A surface that mixes charged side chains with exposed nonpolar ones sets a binder a double problem: it must cover the greasy patches without stranding the charges beside them. The site studied here, on a minor capsid protein from Dysgonomonas, is of this kind, with a lysine-bearing helix next to a largely hydrophobic strand. The binder is a nanobody, numbered sequentially along its chain rather than by an antibody convention. All structures and binding effects are computed, not measured.

Target sequence: MNLNYDIQKIEKALAEAIRIGNVTEKVFLGQRPNLKDTSMTDFTVVSVASQITDLSALGTCMCQIELFAKNLSNGEKNATKLSLLYSRLLTIFPIQNDIYLFDIHPTVIPLGDDNYGYNVIAILIQTHIKTL

Starting nanobody: QVQLVESGGGLVQAGDSLRLACAASGITDYIYAMGWFRQAPGKEREYIARIELIDDDTYYADSVKGRYTISRDNAKNTAYLQMNSLKPEDTANYYCAASEEVGPGTKASEYDYWGQGTQVTVSS

Here is the predicted structure of the unmutated complex.
Amino acid sequence: MNLNYDIQKIEKALAEAIRIGNVTEKVFLGQRPNLKDTSMTDFTVVSVASQITDLSALGTCMCQIELFAKNLSNGEKNATKLSLLYSRLLTIFPIQNDIYLFDIHPTVIPLGDDNYGYNVIAILIQTHIKTL
Amino acid sequence: QVQLVESGGGLVQAGDSLRLACAASGITDYIYAMGWFRQAPGKEREYIARIELIDDDTYYADSVKGRYTISRDNAKNTAYLQMNSLKPEDTANYYCAASEEVGPGTKASEYDYWGQGTQVTVSS
Repeated sequence: MNLNYDIQKIEKALAEAIRIGNVTEKVFLGQRPNLKDTSMTDFTVVSVASQITDLSALGTCMCQIELFAKNLSNGEKNATKLSLLYSRLLTIFPIQNDIYLFDIHPTVIPLGDDNYGYNVIAILIQTHIKTL
Repeated sequence: QVQLVESGGGLVQAGDSLRLACAASGITDYIYAMGWFRQAPGKEREYIARIELIDDDTYYADSVKGRYTISRDNAKNTAYLQMNSLKPEDTANYYCAASEEVGPGTKASEYDYWGQGTQVTVSS
């Protein structure tokens, strides 16, 4: 088994690049955070969204980035903020290190209101993983 | 609910070593990092060290680098702070903290959960 196929390590590498790129103030792995702290800021959730496929010369999977923009005070979607966050996200791709290449897949999914004060879009990320 | 409990504090002499432990209970899968801060009387809380739980990457404040080591026991959800070559200026209340945020820095506001603290006193 290739150690580079660890789901959590893939998610960490992508999420850290997004945090460094200042797309949103807060970034989380895997799942949206608990709402107990009533986060008052936009945030990003990063996950591996597909199985990892070993193609011998490289591994491949799809990651998902969910951009959460806090709704306007009247409860409506902040479309301007979602567009800004997406624009920031585009500027940091492609992301490459010694192990991973992440690139935006041409699919953007409007997920709508999460019923916790945010509107969400998902962006798919084609991921290539260097084999040993 | 996440709860953090520190142990291992006490009174020691300068040059001694001490090992703090932070036992975590109620941990969700969302905890990204655990860390240590300290606070001397009349001062702001000071970042000491953190460990990121996915790959055990460790980070230290300059004031303790080379003398302190953070580690953890994966099976027990416990973080440790090994403190060597202790100095009187290391005297403080030491707090364990945990963060759900990716890549938390050195600011206390980036840590979501806190223990009650354990006192370390270093006499000359």

In the starting model, the nanobody's CDR2 loop surrounds target Lys12 with Glu52, Asp55 and Asp57, while Ile54 rests on the same helix. CDR1 contributes Tyr30 and Tyr32, and CDR3 residues 100 to 102 lie along the target strand. Each mutant is built from, and compared with, the best design so far, called the incumbent. All replacements are in the nanobody.

## Mutant 1

This mutant changes tyrosine 30 to phenylalanine, aspartate 55 to isoleucine and glutamate 100 to threonine. The predicted verdict is a severely impaired binder. In the incumbent, Tyr30 hydrogen-bonds to target Gln31, Asp55 forms a salt bridge with Lys12, and Glu100 lies against Phe28. Losing the hydroxyl and the Lys12 pairing could both matter, but the mutant cannot be placed reliably on the target.

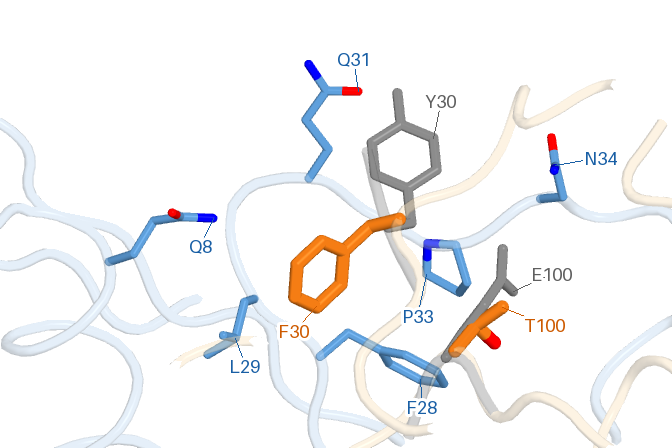
Tyrosine 30 to phenylalanine and glutamate 100 to threonine, overlaid on the earlier pose near target Phe28 and Gln31, with old side chains gray, new ones orange and target residues blue. In every panel, a dashed line is a polar contact in that particular model; the text goes by what most predictions agree on, which may be fewer bonds.

## Mutant 2

Changing tyrosine 30 to phenylalanine and isoleucine 54 to arginine probably makes binding much worse, by prediction. No dependable pose emerges. Ile54 normally lies against target Gln8, Lys9 and Lys12, so arginine would plausibly be repelled, although its effect cannot be separated from that of Phe30.

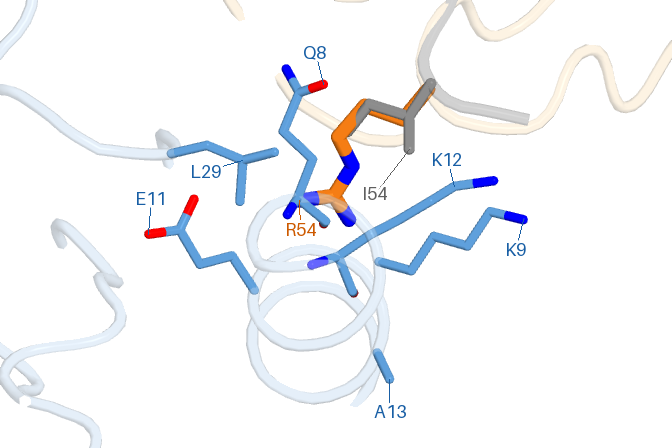
Isoleucine 54 to arginine, overlaid on the earlier pose near target Gln8, Lys9 and Lys12.

## Mutant 3

The pairing of glutamate 52 to aspartate with aspartate 112 to valine is predicted to be affinity-lowering. Asp52 keeps the salt bridge to target Lys12 and remains near the like charge of Glu16. Val112, in CDR3, removes a charge close to target Asp37 and only grazes Lys26. The pose shifts, however: Tyr32 gives up Lys12 and Glu16 for Phe28 and the Leu29 backbone, and Glu101 leaves Phe28. This rearrangement may outweigh any relief of repulsion.

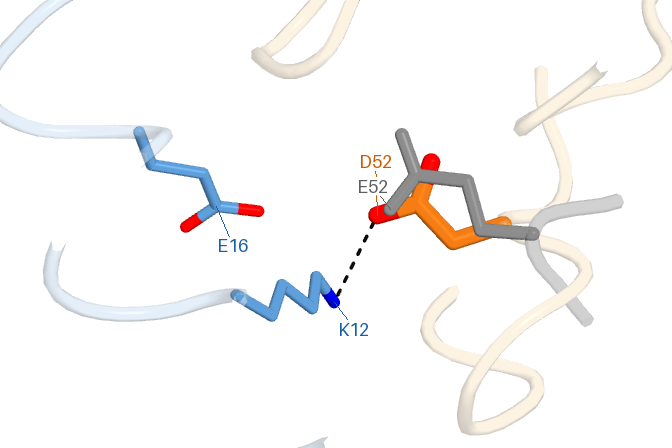
Glutamate 52 to aspartate, with target Lys12 and Glu16.

## Mutant 4

With valine 102 to proline and aspartate 112 to tyrosine, the binder is expected to hold the target far less firmly. Val102 sits among target Ala15, Glu16, Val27, Phe28 and Leu29, and makes a backbone hydrogen bond with Val27. Proline lacks an amide hydrogen and constrains the backbone, which could disrupt that pairing. The model finds no settled pose, and Tyr112 may also contribute.

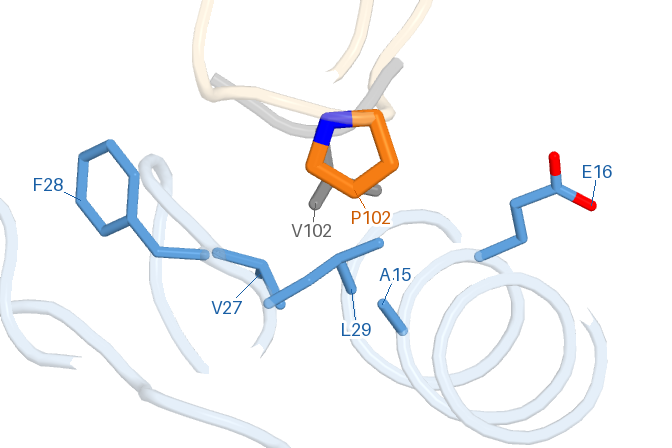
Valine 102 to proline, with target Ala15, Glu16, Val27, Phe28 and Leu29.

## Mutant 5

As for tyrosine 30 to histidine with aspartate 55 to proline, the modelled binder ends up binding much worse. Its position on the target is unresolved. Histidine may not reach target Gln31 as tyrosine does, and proline removes a charge partner of Lys12 while stiffening CDR2.

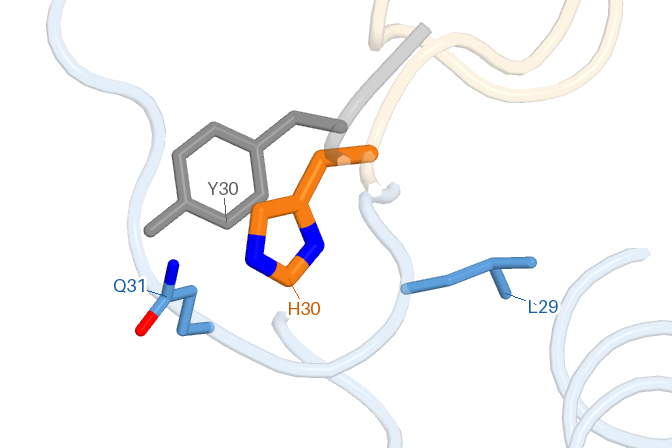
Tyrosine 30 to histidine, with target Leu29 and Gln31.

## Mutant 6

A mutant carrying isoleucine 54 to aspartate and glycine 103 to glutamine should, by computation, bind far less tightly than the incumbent. No reliable complex forms. Aspartate might seem suited to target Lys9 and Lys12, but it sacrifices nonpolar packing. Gly103, which only brushes target Arg19, may supply a backbone shape that glutamine disfavors.

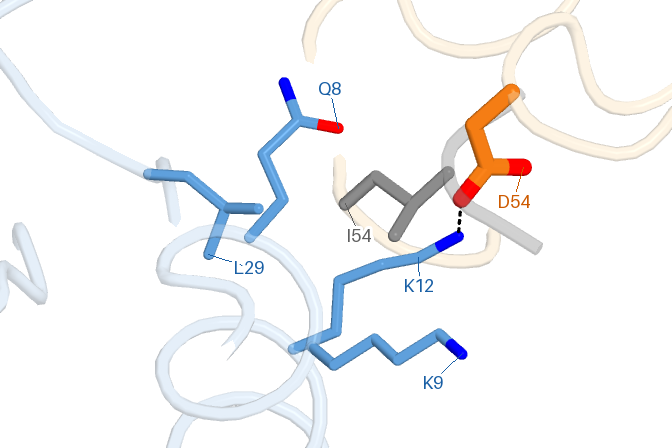
Isoleucine 54 to aspartate, with target Gln8, Lys9, Lys12 and Leu29.

## Mutant 7

For glycine 103 to glutamate with tyrosine 113 to lysine, the computed verdict is a greatly impaired binder. Tyr113, in CDR3, has no lasting target contact to lose. Glu103 could in principle pair with target Arg19, but it would also lie near Glu16. Without a trustworthy pose, the cause remains open.

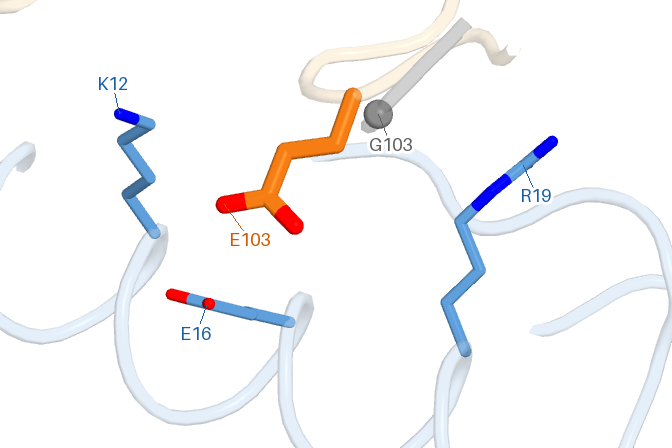
Glycine 103 to glutamate, with target Lys12, Glu16 and Arg19.

## Mutant 8

The mutant with isoleucine 54 to phenylalanine and glutamate 101 to leucine probably binds worse, according to the model. Phe54 keeps target Gln8 and Lys12 but trades Lys9 for Leu29. Leu101 rests on Arg19, abandoning Phe28 and the salt bridge to Lys26. As the pose moves, Tyr30 gains Phe28 and Pro33, while Tyr32 loses its Glu16 hydrogen bond and Val102 its backbone bond to Val27. The new packing apparently fails to repay these polar losses.

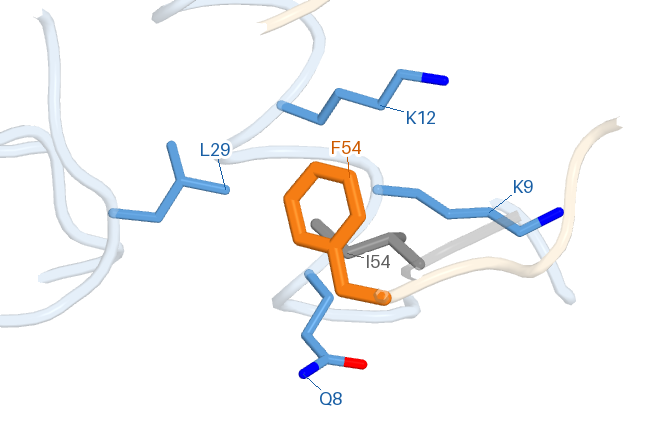
Isoleucine 54 to phenylalanine, with target Gln8, Lys9, Lys12 and Leu29.

## Mutant 9

Glutamate 100 to arginine, combined with alanine 108 to glutamate, is predicted to be affinity-enhancing. Where Glu100 lay against target Phe28, the longer Arg100 hydrogen-bonds to the backbone of Asn34, and Val102 loses its Phe28 contact. Residue 108, further along CDR3, makes no sustained contact in either form. Arginine's reach and hydrogen-bond donors offer a plausible explanation, though the replacements are not tested separately. Both carry forward in the new incumbent.

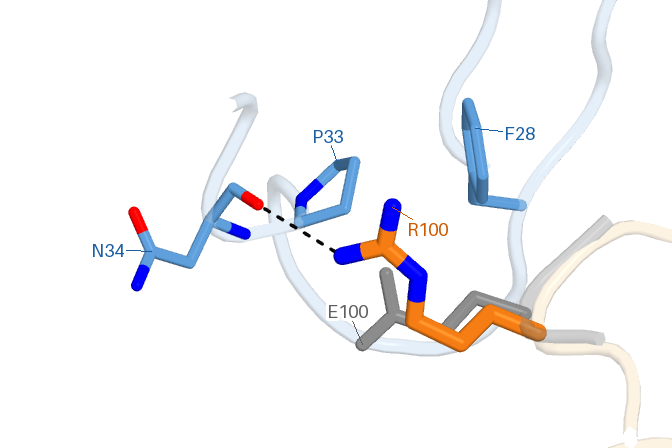
Glutamate 100 to arginine, with target Phe28, Pro33 and Asn34.

## Mutant 10

With arginine 100 to glutamate, proline 104 to arginine and glutamate 108 to alanine, the binder is computed to hold the target much less firmly. The reversions at 100 and 108 exchange the bond to target Asn34 for the starting contacts with Phe28 and Gln31. Pro104 skims target Arg19, whereas Arg104 finds no steady partner. Beyond undoing the previous gain, the mutant may suffer from added positive charge near Arg19 or a looser loop.

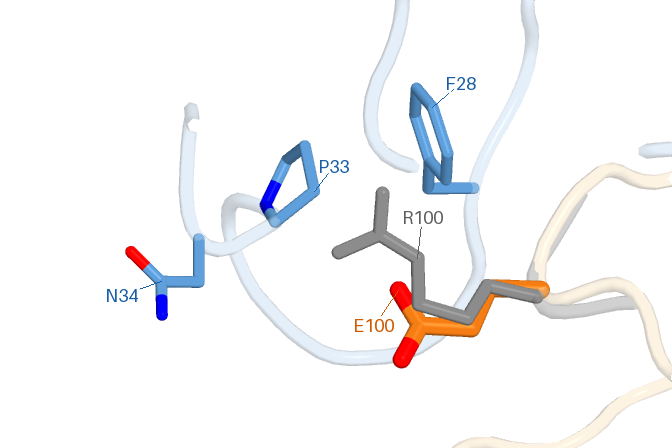
Arginine 100 to glutamate, with target Phe28, Pro33 and Asn34.

## Mutant 11

As for aspartate 57 to glutamate, glutamate 101 to aspartate and serine 109 to glycine, predicted binding ends up far worse. Glu57 still pairs with target Lys12, and Asp101 still pairs with Lys26 and touches Phe28. Gly109 loses only a marginal contact with Lys26. The contacts do not explain so large a drop; altered side-chain reach or loop flexibility might.

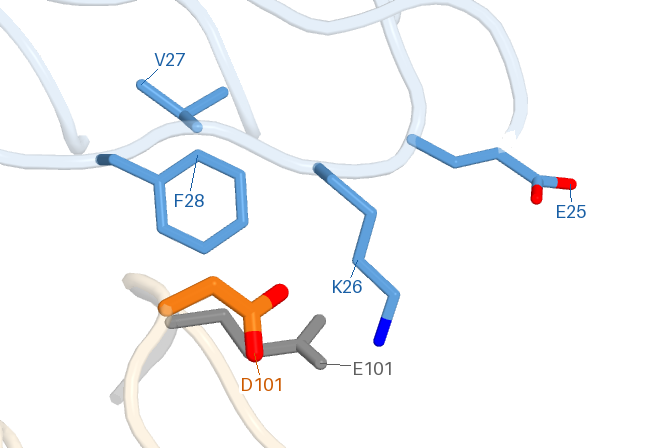
Glutamate 101 to aspartate, with target Lys26 and Phe28.

## Mutant 12

The combination of isoleucine 54 to aspartate and glycine 103 to tryptophan is expected to bind far less tightly than the incumbent. It yields no credible pose. As in mutant 6, nonpolar packing on the target helix is removed, and here a bulky ring must also fit near target Arg19.

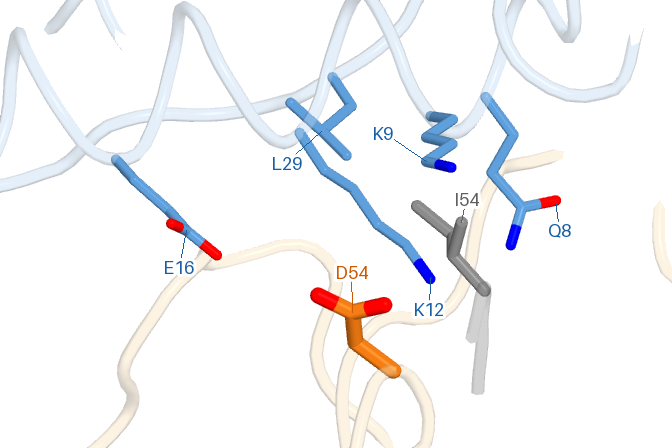
Isoleucine 54 to aspartate, with target Gln8, Lys9, Lys12 and Glu16.

## Mutant 13

Here the replacements are tyrosine 32 to phenylalanine, arginine 100 to glutamate and proline 104 to arginine. The model's verdict is a strongly impaired binder. Phe32 preserves packing on target Lys12 and Leu29 but lacks the hydroxyl that bonds to Glu16. Glu100 again exchanges Asn34 for Phe28, and Arg104 again has no partner. Because mutant 10 shares those two replacements and also fares poorly, the hydroxyl's own worth is uncertain.

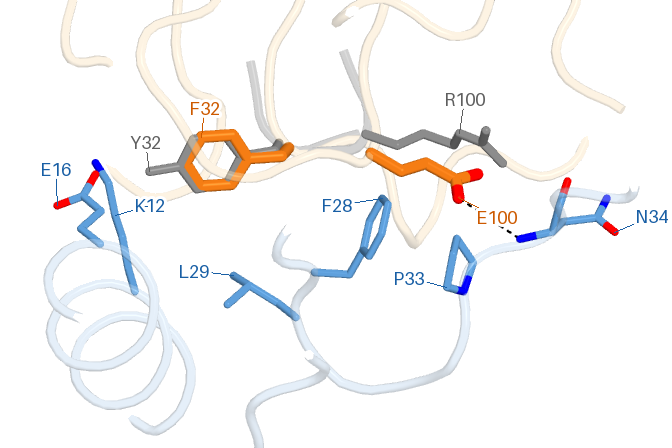
Tyrosine 32 to phenylalanine and arginine 100 to glutamate, with target Lys12, Glu16, Phe28, Leu29 and Asn34.

## Mutant 14

Changing isoleucine 54 to tyrosine and tyrosine 113 to phenylalanine probably weakens modelled binding greatly. The binder's placement becomes uncertain. Tyr113 has only a glancing contact with target Lys36, so a poor fit of the Tyr54 ring against Gln8, Lys9 and Lys12 is the likelier cause, though it is not isolated.

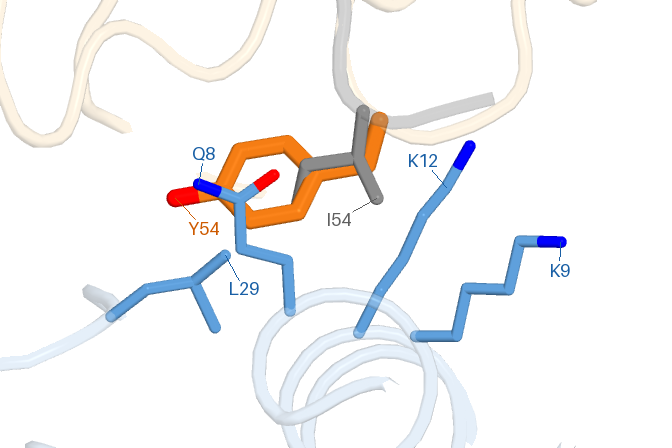
Isoleucine 54 to tyrosine, with target Gln8, Lys9, Lys12 and Leu29.

## Mutant 15

Isoleucine 54 to leucine together with glycine 103 to leucine is predicted to be strongly affinity-lowering. No stable arrangement is found. Leu54 retains the size and nonpolar character that suit the target helix, so either isoleucine's branching matters or position 103, beside target Arg19, poorly accommodates a side chain.

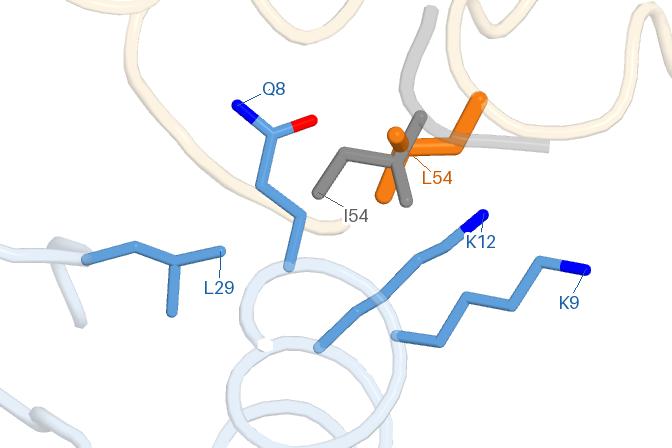
Isoleucine 54 to leucine, with target Gln8, Lys9, Lys12 and Leu29.

## Mutant 16

With proline 104 to aspartate, glycine 105 to leucine and serine 109 to glutamate, the binder is predicted to hold the target more firmly. Asp104 loses proline's faint contact with target Arg19, residue 105 stays clear of the target, and Glu109 grazes Lys26 as serine did. Direct contacts therefore do not account for the gain. Longer-range attraction to Arg19 and Lys26, or a better-organized CDR3, might. All three replacements pass into the new incumbent.

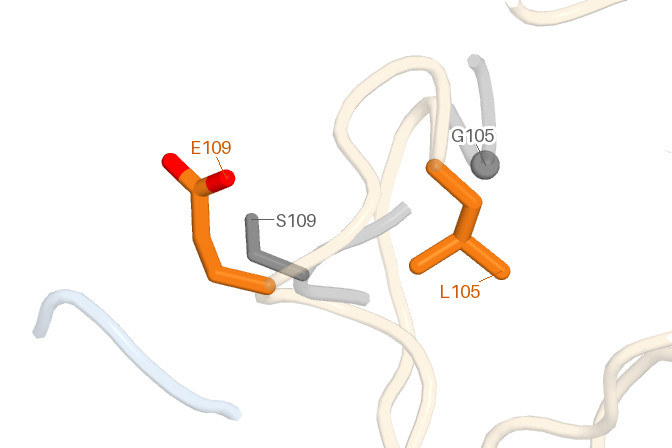
Serine 109 to glutamate and glycine 105 to leucine, with no target residue near enough to be drawn.

## Mutant 17

As for tyrosine 30 to arginine with valine 102 to aspartate, the binder is expected to end up binding far worse. No convincing pose is obtained. Tyr30 now lies against target Leu29, and Val102 against Ala15, Glu16, Val27 and Leu29. Both replacements bring charge to nonpolar surface, and Asp102 would probably also be repelled by Glu16.

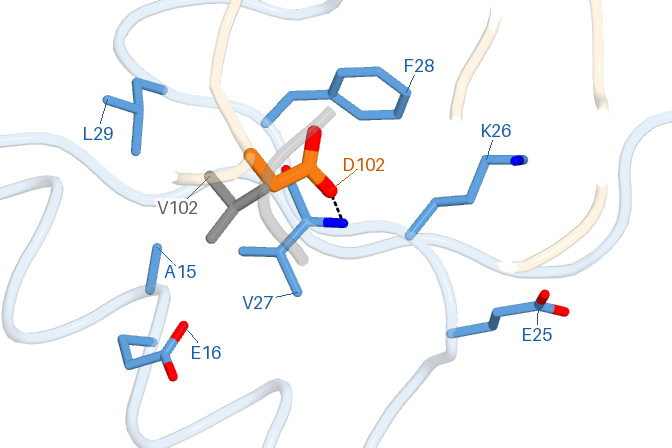
Valine 102 to aspartate, with target Ala15, Glu16, Val27 and Leu29.

## What the predictions favor

The best design overall is mutant 16, which carries Arg100, Asp104, Leu105, Glu108 and Glu109. It is predicted to bind far better than the starting nanobody, with moderate confidence in the modelled interface.

Final nanobody: QVQLVESGGGLVQAGDSLRLACAASGITDYIYAMGWFRQAPGKEREYIARIELIDDDTYYADSVKGRYTISRDNAKNTAYLQMNSLKPEDTANYYCAASREVGDLTKEEEYDYWGQGTQVTVSS

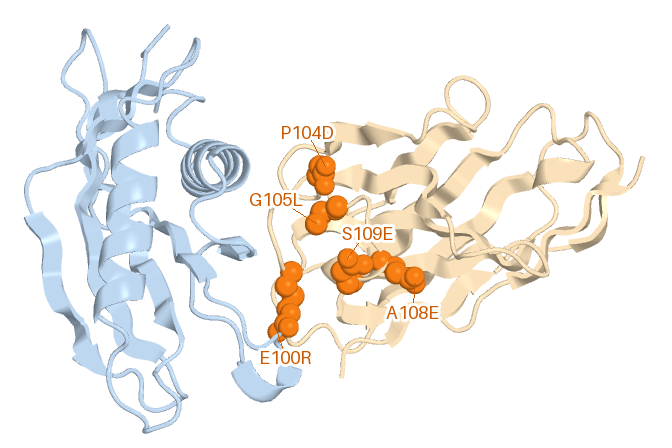
The final complex, with the target pale blue, the binder pale orange and side chains that differ from the start as orange spheres.

Every mutant combines replacements, so preferences at single positions are inferences. On the target helix, the predictions favor acidic binder residues at 52, 55 and 57 around Lys12, a branched nonpolar Ile54 against Gln8, Lys9 and Lys12, and Tyr32 with its hydroxyl bonded to Glu16. Along the target strand, they favor Glu101 paired with Lys26, a compact nonpolar Val102 whose backbone bonds to Val27, and Tyr30 on Leu29. Arginine is favored at 100, though in the final model it lies against Phe28 and its bond to Asn34 does not persist.

The predicted gains come from CDR3, at position 100 and in the outlying stretch from 104 to 109, where acidic residues accompany both improvements. The changes to avoid are charged or aromatic residues at 54, proline or charge at 102, a side chain at 103, and probably arginine at 104. Even conservative exchanges between aspartate and glutamate warrant caution, since they appear in mutants with weaker predicted binding despite intact salt bridges.